# An antibody Fv against an XRE family transcriptional regulator

Our target is an XRE family transcriptional regulator from an Alphaproteobacteria bacterium.

Target sequence: MTHHAALWAAVNRIAEINNISCSCLARKCKLDASTFNRSKHFSTCGQPRWITTETLAKVLIATHTSPIEFARILQDFLDKE

Starting Fv, numbered sequentially along each chain: VH: EVQLVQSGAEVKKPGESLKISCKGSGYMFAFSIMSWVRQMPGKGLEWMGFIIPVFSYINYAPSFQGQVTISADKSISTAYLQWSSLKASDTAMYYCAREAYRGYAPSFDSWGQGTLVTVSS VL: DIQMTQSPSSLSASVGDRVTITCRASQSISYNLAWYQQKPGKAPKLLIYAASSLQSGVPSRFSGSGSGTDFTLTISSLQPEDFATYYCQQSYSLPFTFGQGTKVEIK

In silico complex, binder last:
Amino acid sequence: MTHHAALWAAVNRIAEINNISCSCLARKCKLDASTFNRSKHFSTCGQPRWITTETLAKVLIATHTSPIEFARILQDFLDKE
Amino acid sequence: EVQLVQSGAEVKKPGESLKISCKGSGYMFAFSIMSWVRQMPGKGLEWMGFIIPVFSYINYAPSFQGQVTISADKSISTAYLQWSSLKASDTAMYYCAREAYRGYAPSFDSWGQGTLVTVSS
Amino acid sequence: DIQMTQSPSSLSASVGDRVTITCRASQSISYNLAWYQQKPGKAPKLLIYAASSLQSGVPSRFSGSGSGTDFTLTISSLQPEDFATYYCQQSYSLPFTFGQGTKVEIK
């Protein structure tokens, strides 16, 4: 799995753990509801769109996810064959 | 390929400062947990603490809290271990290690080559 | 802190022997245990993670077993390159802690 795909997969997993949709997660972060939609994983030109550190911090705060827990979720996706 | 490359051996006197480095490549350095491990001459392994660079999130083993500083510069994929005033008892080999989480159990699957620090008068 | 106690501290064995090293945790760590091999002047190398899972690239003569407090590393047929010190490490809780090591010497 690419680093880009794994990062977005980790955010999606956090939404799953919290039993909420990606749009609900975005609203909990006080972001536009479409922020975490699959259509936003790439720009309109097809370039990978990376989640910012600021947005990621909002996700962790809003879901009570520790930095350790996030790092381990991400690593789980990166370690898959 | 995951690689961790550490700075070279150091010979220091008590009271001097020192900052050693560990450069990571072949993985997401900023988002990965990086630990420091000490091995005193003829002794076993001691976990010192870790950093998650993207968050500047640091956890120290109690015996190392206040004794060293762990930091990172994610722009150059480098972690640091630093002493403000070295003691002779700081003489040891220091390793950086990357945490893996396979099987939902932490382990250290990649290690730097080690940095020998010698502190003597 | 969780103490990890290895046994024996050292052993001598011949090529082809079955070698068993044990590790005991001061409290239950479930399966949160790793085994490392360290040769003189080299960094440790991960052999076993999650108590019994073989790390990629590690020979199948190495195996791990146990859960809770008692764990075993087994080398089914000792080879000349297995000359090393072996460490267990718990990853159940911080601070992570290592056993004191077991030095394996070939007769």

Every structure and binding effect here is a computer prediction, and none is measured.

## Heavy CDR2 and light CDR3

We begin with two mutations, heavy phenylalanine 55 to tyrosine and heavy tyrosine 57 to lysine. Phe55 lies against the target's Leu56, Leu60, Pro67 and Phe70, and Tyr57 covers its Pro67 and Ile68. The modelled interface is much less stable, so the starting design remains our template, the one we build on. The variant has no reliable placement on the target. A hydroxyl and a charge may both be costly on this greasy patch, though we cannot separate their effects.

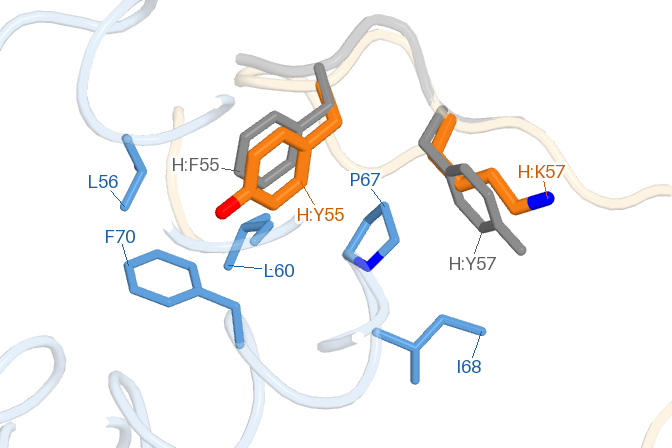
Heavy Phe55 to tyrosine and Tyr57 to lysine, laid onto the template's pose by target Leu56, Leu60, Pro67, Ile68 and Phe70, with old side chains gray, new ones orange and target residues blue. These views use one predicted model apiece and draw its polar contacts as dashes; the text goes by what most predictions agree on, which may be fewer bonds.

Next is light phenylalanine 96 to asparagine, where the ring only grazes target Arg72. The variant's predicted binding ranks above the template's, and it becomes the new template. Asn96 makes no lasting contact, but heavy Ser32 gains a hydrogen bond to target Gln75, and heavy Tyr101 now reaches target Asp76. Perhaps removing the ring lets the heavy loops settle more closely.

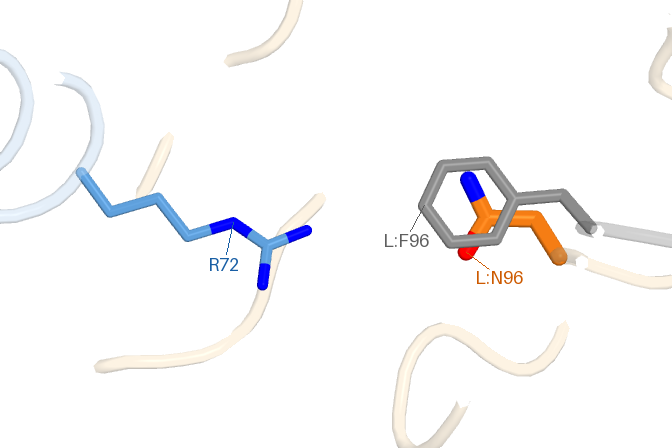
Light Phe96 to asparagine, with target Arg72.

## Heavy CDR3 and the target's polar patch

Now take heavy tyrosine 101 to proline. The tyrosine rests on target Arg72, Gln75 and Asp76, and its backbone hydrogen-bonds to target Asp79. Predicted engagement fades sharply, and we keep the template. No convincing bound structure emerges. Proline gives up the broad aromatic face, constrains the loop and lacks a backbone NH, any of which could matter.

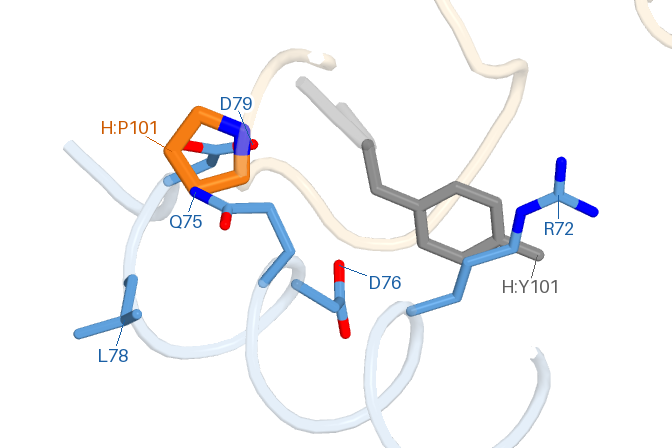
Heavy Tyr101 to proline, laid onto the template's pose by target Arg72, Gln75, Asp76 and Asp79.

We then pair heavy valine 54 to isoleucine with heavy tyrosine 101 to arginine. Val54, in CDR2, just brushes target Thr53, while Tyr101 spans the polar patch. Computed binding worsens greatly, and both mutations are dropped. The model cannot place this variant with confidence. Arginine might suit the aspartates yet repel target Arg72, but the isoleucine could also contribute.

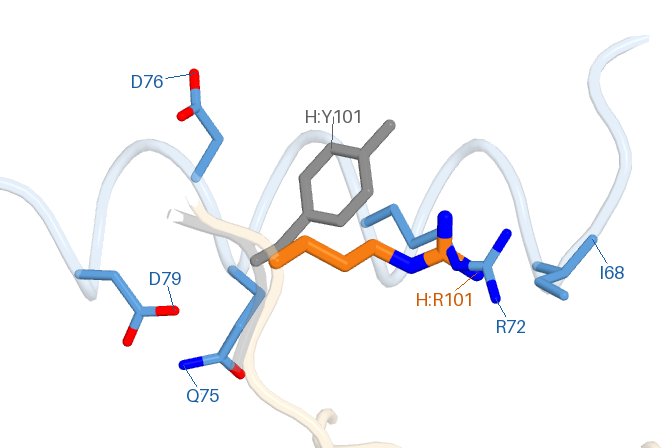
Heavy Tyr101 to arginine, laid onto the template's pose by target Arg72, Gln75, Asp76 and Asp79.

What about heavy tyrosine 101 to glutamate, replacing that same ring over target Arg72, Gln75 and Asp76? This yields a binder expected to grip far less firmly, so the tyrosine stays. Again the binding position is uncertain. Glutamate could pair with Arg72, but it would sit near two aspartates and supply none of the ring's flat packing surface.

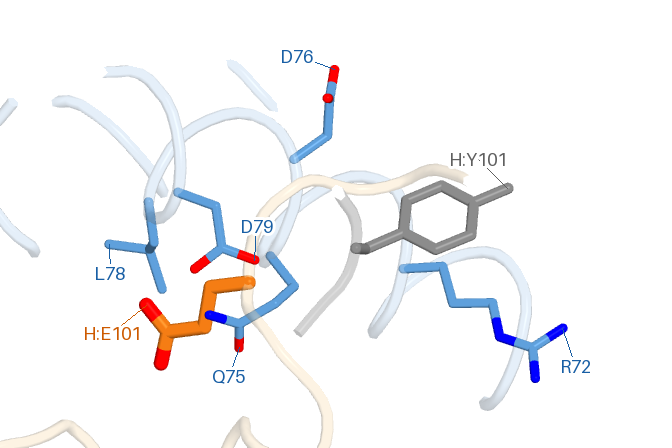
Heavy Tyr101 to glutamate, laid onto the template's pose by target Arg72, Gln75, Asp76 and Asp79.

## Around target Gln75 and Ala71

In heavy CDR1, we change serine 32 to glycine. The serine hydrogen-bonds to target Gln75. Relative to the template, this makes a poorer predicted binder, and we set it aside. The bond disappears, heavy Tyr101 loses its contacts with target Asp76 and Asp79, and heavy Tyr104 slips off Asp76. Heavy Ile33 does pick up target Ile68, apparently too little to compensate. The serine may help align the neighbouring CDR3.

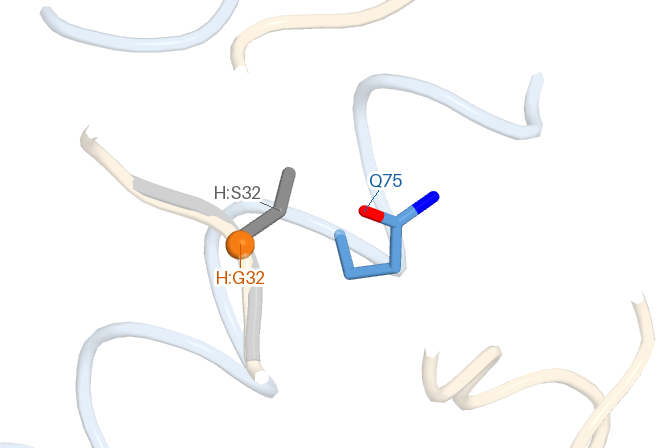
Heavy Ser32 to glycine, with target Gln75.

Another variant takes heavy serine 32 to tyrosine, again changing the partner of target Gln75. The interface is plausibly far less stable in the prediction, and the template stands. We get no dependable complex to inspect. Tyrosine keeps a hydroxyl but holds it much farther out, so the site probably needs a polar group on a short side chain.

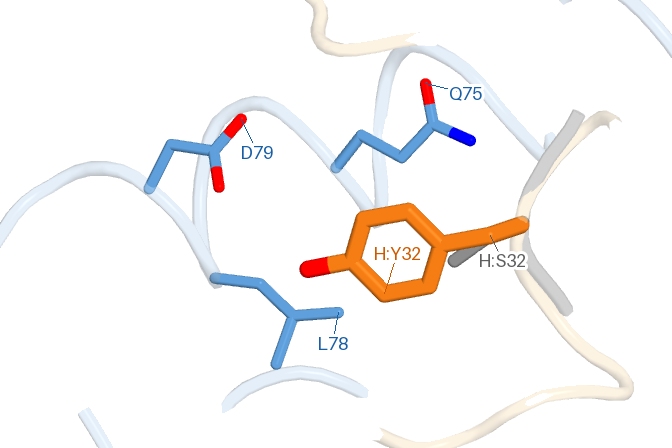
Heavy Ser32 to tyrosine, with target Gln75, Leu78 and Asp79.

Now we combine heavy isoleucine 52 to phenylalanine with heavy alanine 100 to arginine. Ile52 nestles against target Pro67, Ile68 and Ala71, and Ala100 lightly touches target Gln75 and Asp79. The variant ranks far below the template in predicted binding and is not kept. Its position on the target is unresolved. Both mutations add bulk, so crowding is a reasonable guess, at either site or both.

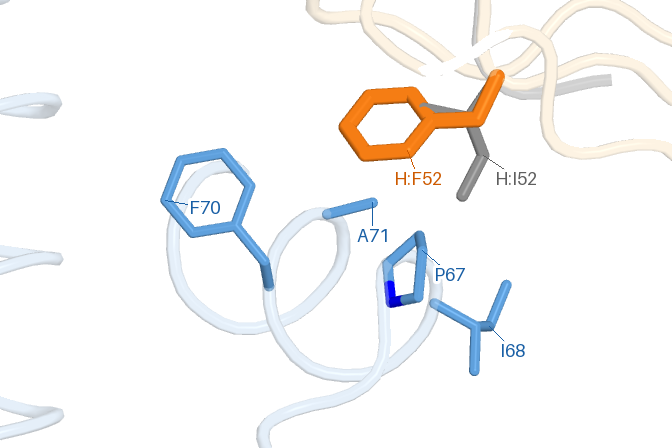
Heavy Ile52 to phenylalanine, with target Pro67, Ile68, Phe70 and Ala71.

## Heavy CDR3 and CDR1

Consider heavy glycine 103 to lysine, at a position with no persistent target contact. Predicted engagement intensifies, and this variant becomes the template. The lysine finds no steady partner either, and heavy Tyr104 loses its packing against target Asp76, so the contacts do not explain the gain. A less flexible loop, or longer-range attraction to the target's acidic end, might be responsible.

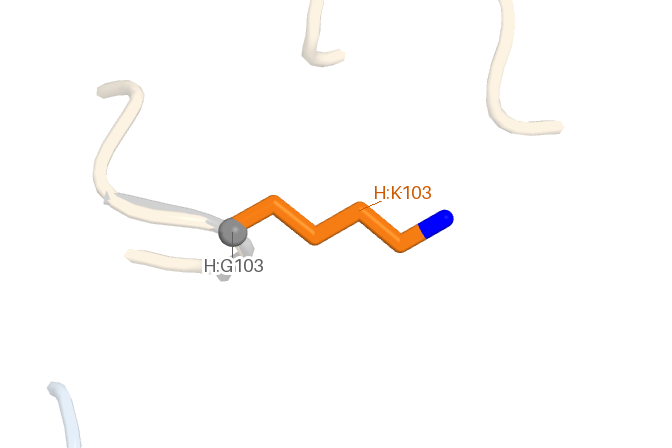
Heavy Gly103 to lysine, with no target residue near enough to draw.

Next come heavy serine 32 to leucine and heavy glutamate 99 to tyrosine. Ser32 bonds to target Gln75, and Glu99 forms a salt bridge with target Arg72. Binding is predicted to worsen substantially, so neither goes forward. The model offers no trustworthy arrangement. Leucine cannot make the serine's hydrogen bond and tyrosine lacks the glutamate's charge, so either loss could be the cause.

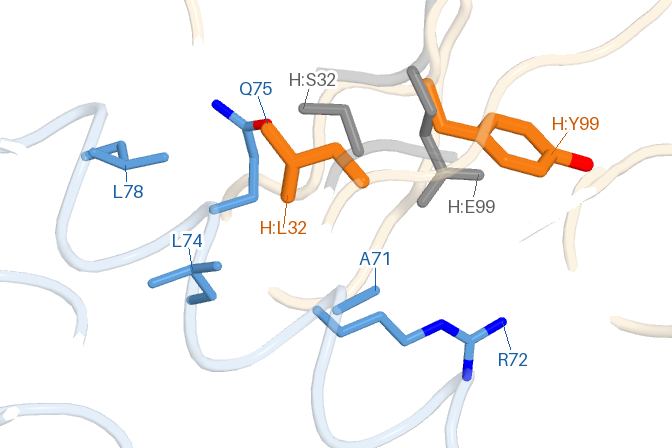
Heavy Ser32 to leucine and Glu99 to tyrosine, with target Ala71, Arg72, Leu74, Gln75 and Leu78.

We also try heavy phenylalanine 31 to isoleucine with heavy tyrosine 101 to asparagine. Phe31 sits among target Leu7, Leu56, Phe70 and Leu74, while Tyr101 still covers the polar patch. The resulting binder is expected to grip much less firmly, and the template is unchanged. No clear binding mode appears. Isoleucine may underfill the hydrophobic site, but since replacing Tyr101 alone is already costly, we cannot judge it separately.

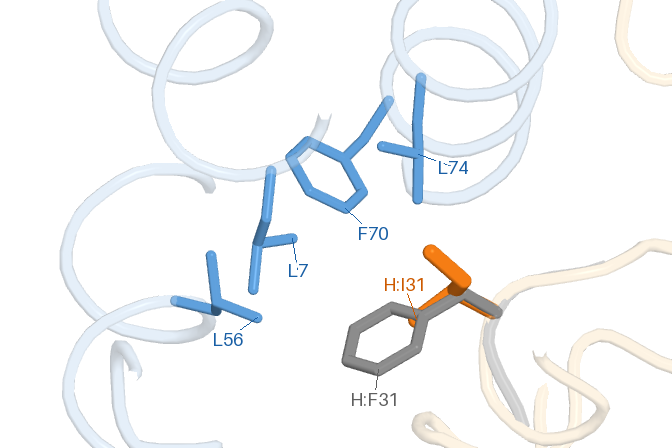
Heavy Phe31 to isoleucine, laid onto the template's pose by target Leu7, Leu56, Phe70 and Leu74.

Then we have heavy tyrosine 101 to lysine on its own, removing the ring from target Arg72, Gln75 and Asp76. Against the template, this is a much poorer predicted binder, and we discard it. It too lacks a reliable bound position. Positive, negative and neutral replacements have now fared alike, which suggests that the aromatic shape matters more than charge here.

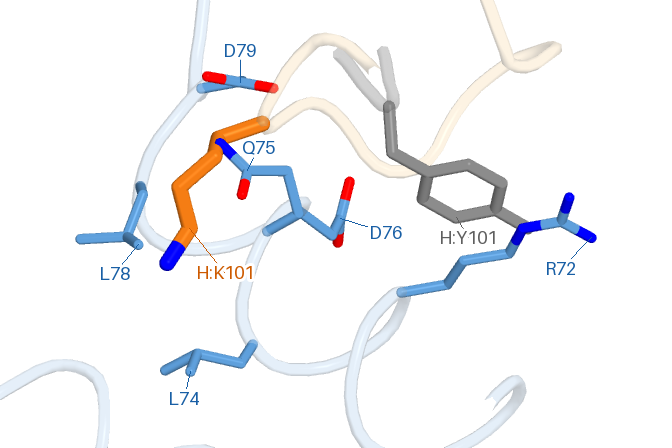
Heavy Tyr101 to lysine, laid onto the template's pose by target Arg72, Gln75, Asp76 and Asp79.

## The edges of the interface

Here we change heavy methionine 28 to phenylalanine and heavy tyrosine 104 to glycine. Met28 leans on target His3, Leu74 and Leu78, and by now Tyr104 only skims target Asp76. The modelled interface is more stable, and both mutations enter the template. Phe28 keeps the same partners, Gly104 has no steady contact, and heavy Arg98 gains a salt bridge to target Asp79. A rigid ring may pack better than methionine, or glycine may let CDR3 adjust, but the credit belongs to the pair.

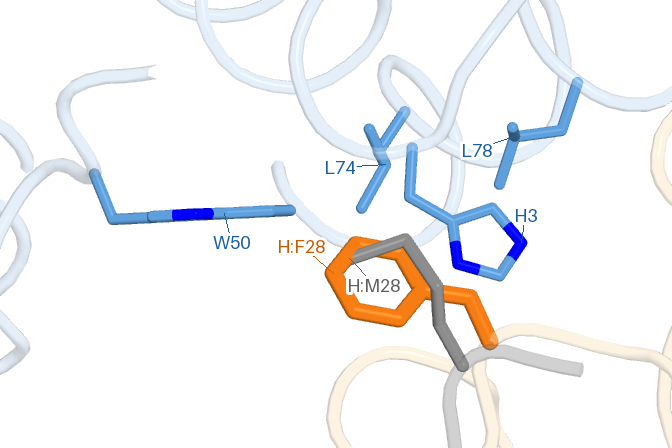
Heavy Met28 to phenylalanine, with target His3, Trp50, Leu74 and Leu78.

Back in CDR2, we take heavy tyrosine 57 to arginine, where the ring covers target Pro67 and Ile68. In predicted binding, the variant falls far below the template and is left behind. The model cannot settle on a complex. This single mutation echoes the earlier pair containing lysine, and suggests that a flexible, charged side chain makes a poor cover for these nonpolar residues.

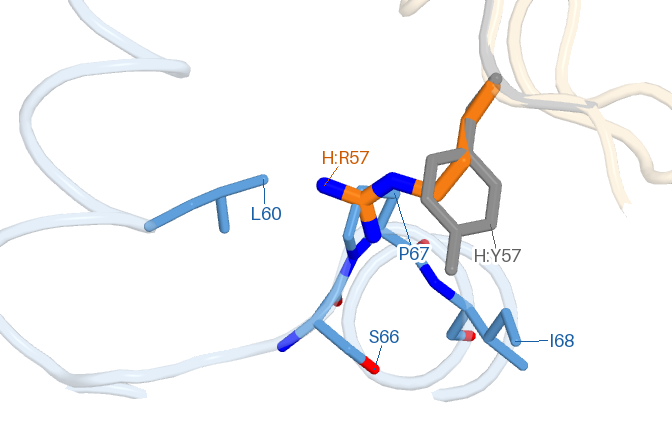
Heavy Tyr57 to arginine, laid onto the template's pose by target Leu60, Ser66, Pro67 and Ile68.

Now consider heavy arginine 102 to histidine, where the arginine lies against target Asp79. Predicted engagement fades, so we retain arginine. Histidine still touches Asp79, but it is shorter and mostly neutral, and probably complements this acidic region less well.

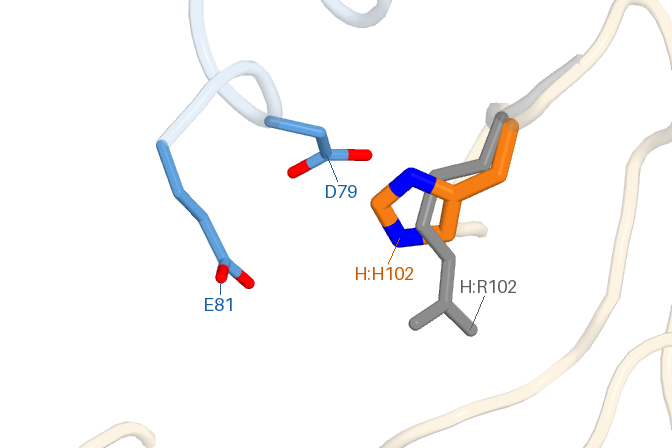
Heavy Arg102 to histidine, with target Asp79 and Glu81.

## What the target wants

The best design carries light Asn96 and heavy Phe28, Lys103 and Gly104. It has a confidently modelled interface and is predicted to bind far better than the start.

Final Fv: VH: EVQLVQSGAEVKKPGESLKISCKGSGYFFAFSIMSWVRQMPGKGLEWMGFIIPVFSYINYAPSFQGQVTISADKSISTAYLQWSSLKASDTAMYYCAREAYRKGAPSFDSWGQGTLVTVSS VL: DIQMTQSPSSLSASVGDRVTITCRASQSISYNLAWYQQKPGKAPKLLIYAASSLQSGVPSRFSGSGSGTDFTLTISSLQPEDFATYYCQQSYSLPNTFGQGTKVEIK

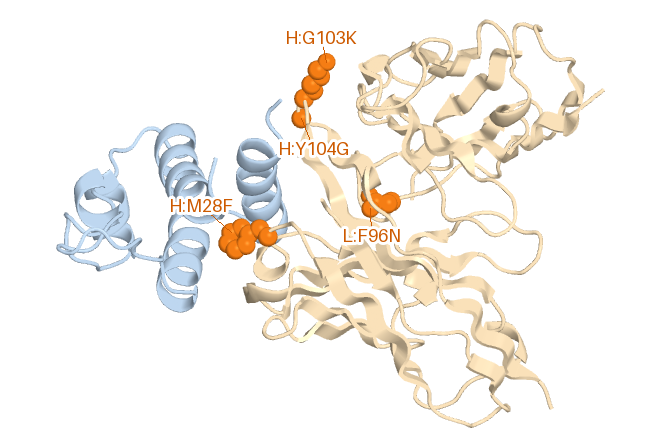
The whole final complex, with the target pale blue, the binder pale orange and side chains that differ from the start as orange spheres.

The predictions favor broad nonpolar coverage of the target's helices. Heavy Phe28, Phe31 and Phe55 cover its leucines and Phe70, while heavy Ile33, Phe50, Ile52 and Tyr57 surround its Pro67, Ile68 and Ala71. Several of these roles rest on modelled contacts rather than single mutations.

On the polar side, they favor a small hydrogen-bonding residue at heavy 32 for target Gln75, and tyrosine at heavy 101 across target Arg72, Gln75 and Asp76. Charges are complementary, with heavy Glu99 facing target Arg72 and heavy Arg98 and Arg102 facing target Asp79.

They argue against replacing heavy Tyr101, putting positive charge at heavy 57, or either stripping or enlarging the side chain at heavy 32. The room for predicted improvement lies mostly at the margins, at positions that scarcely touch the target.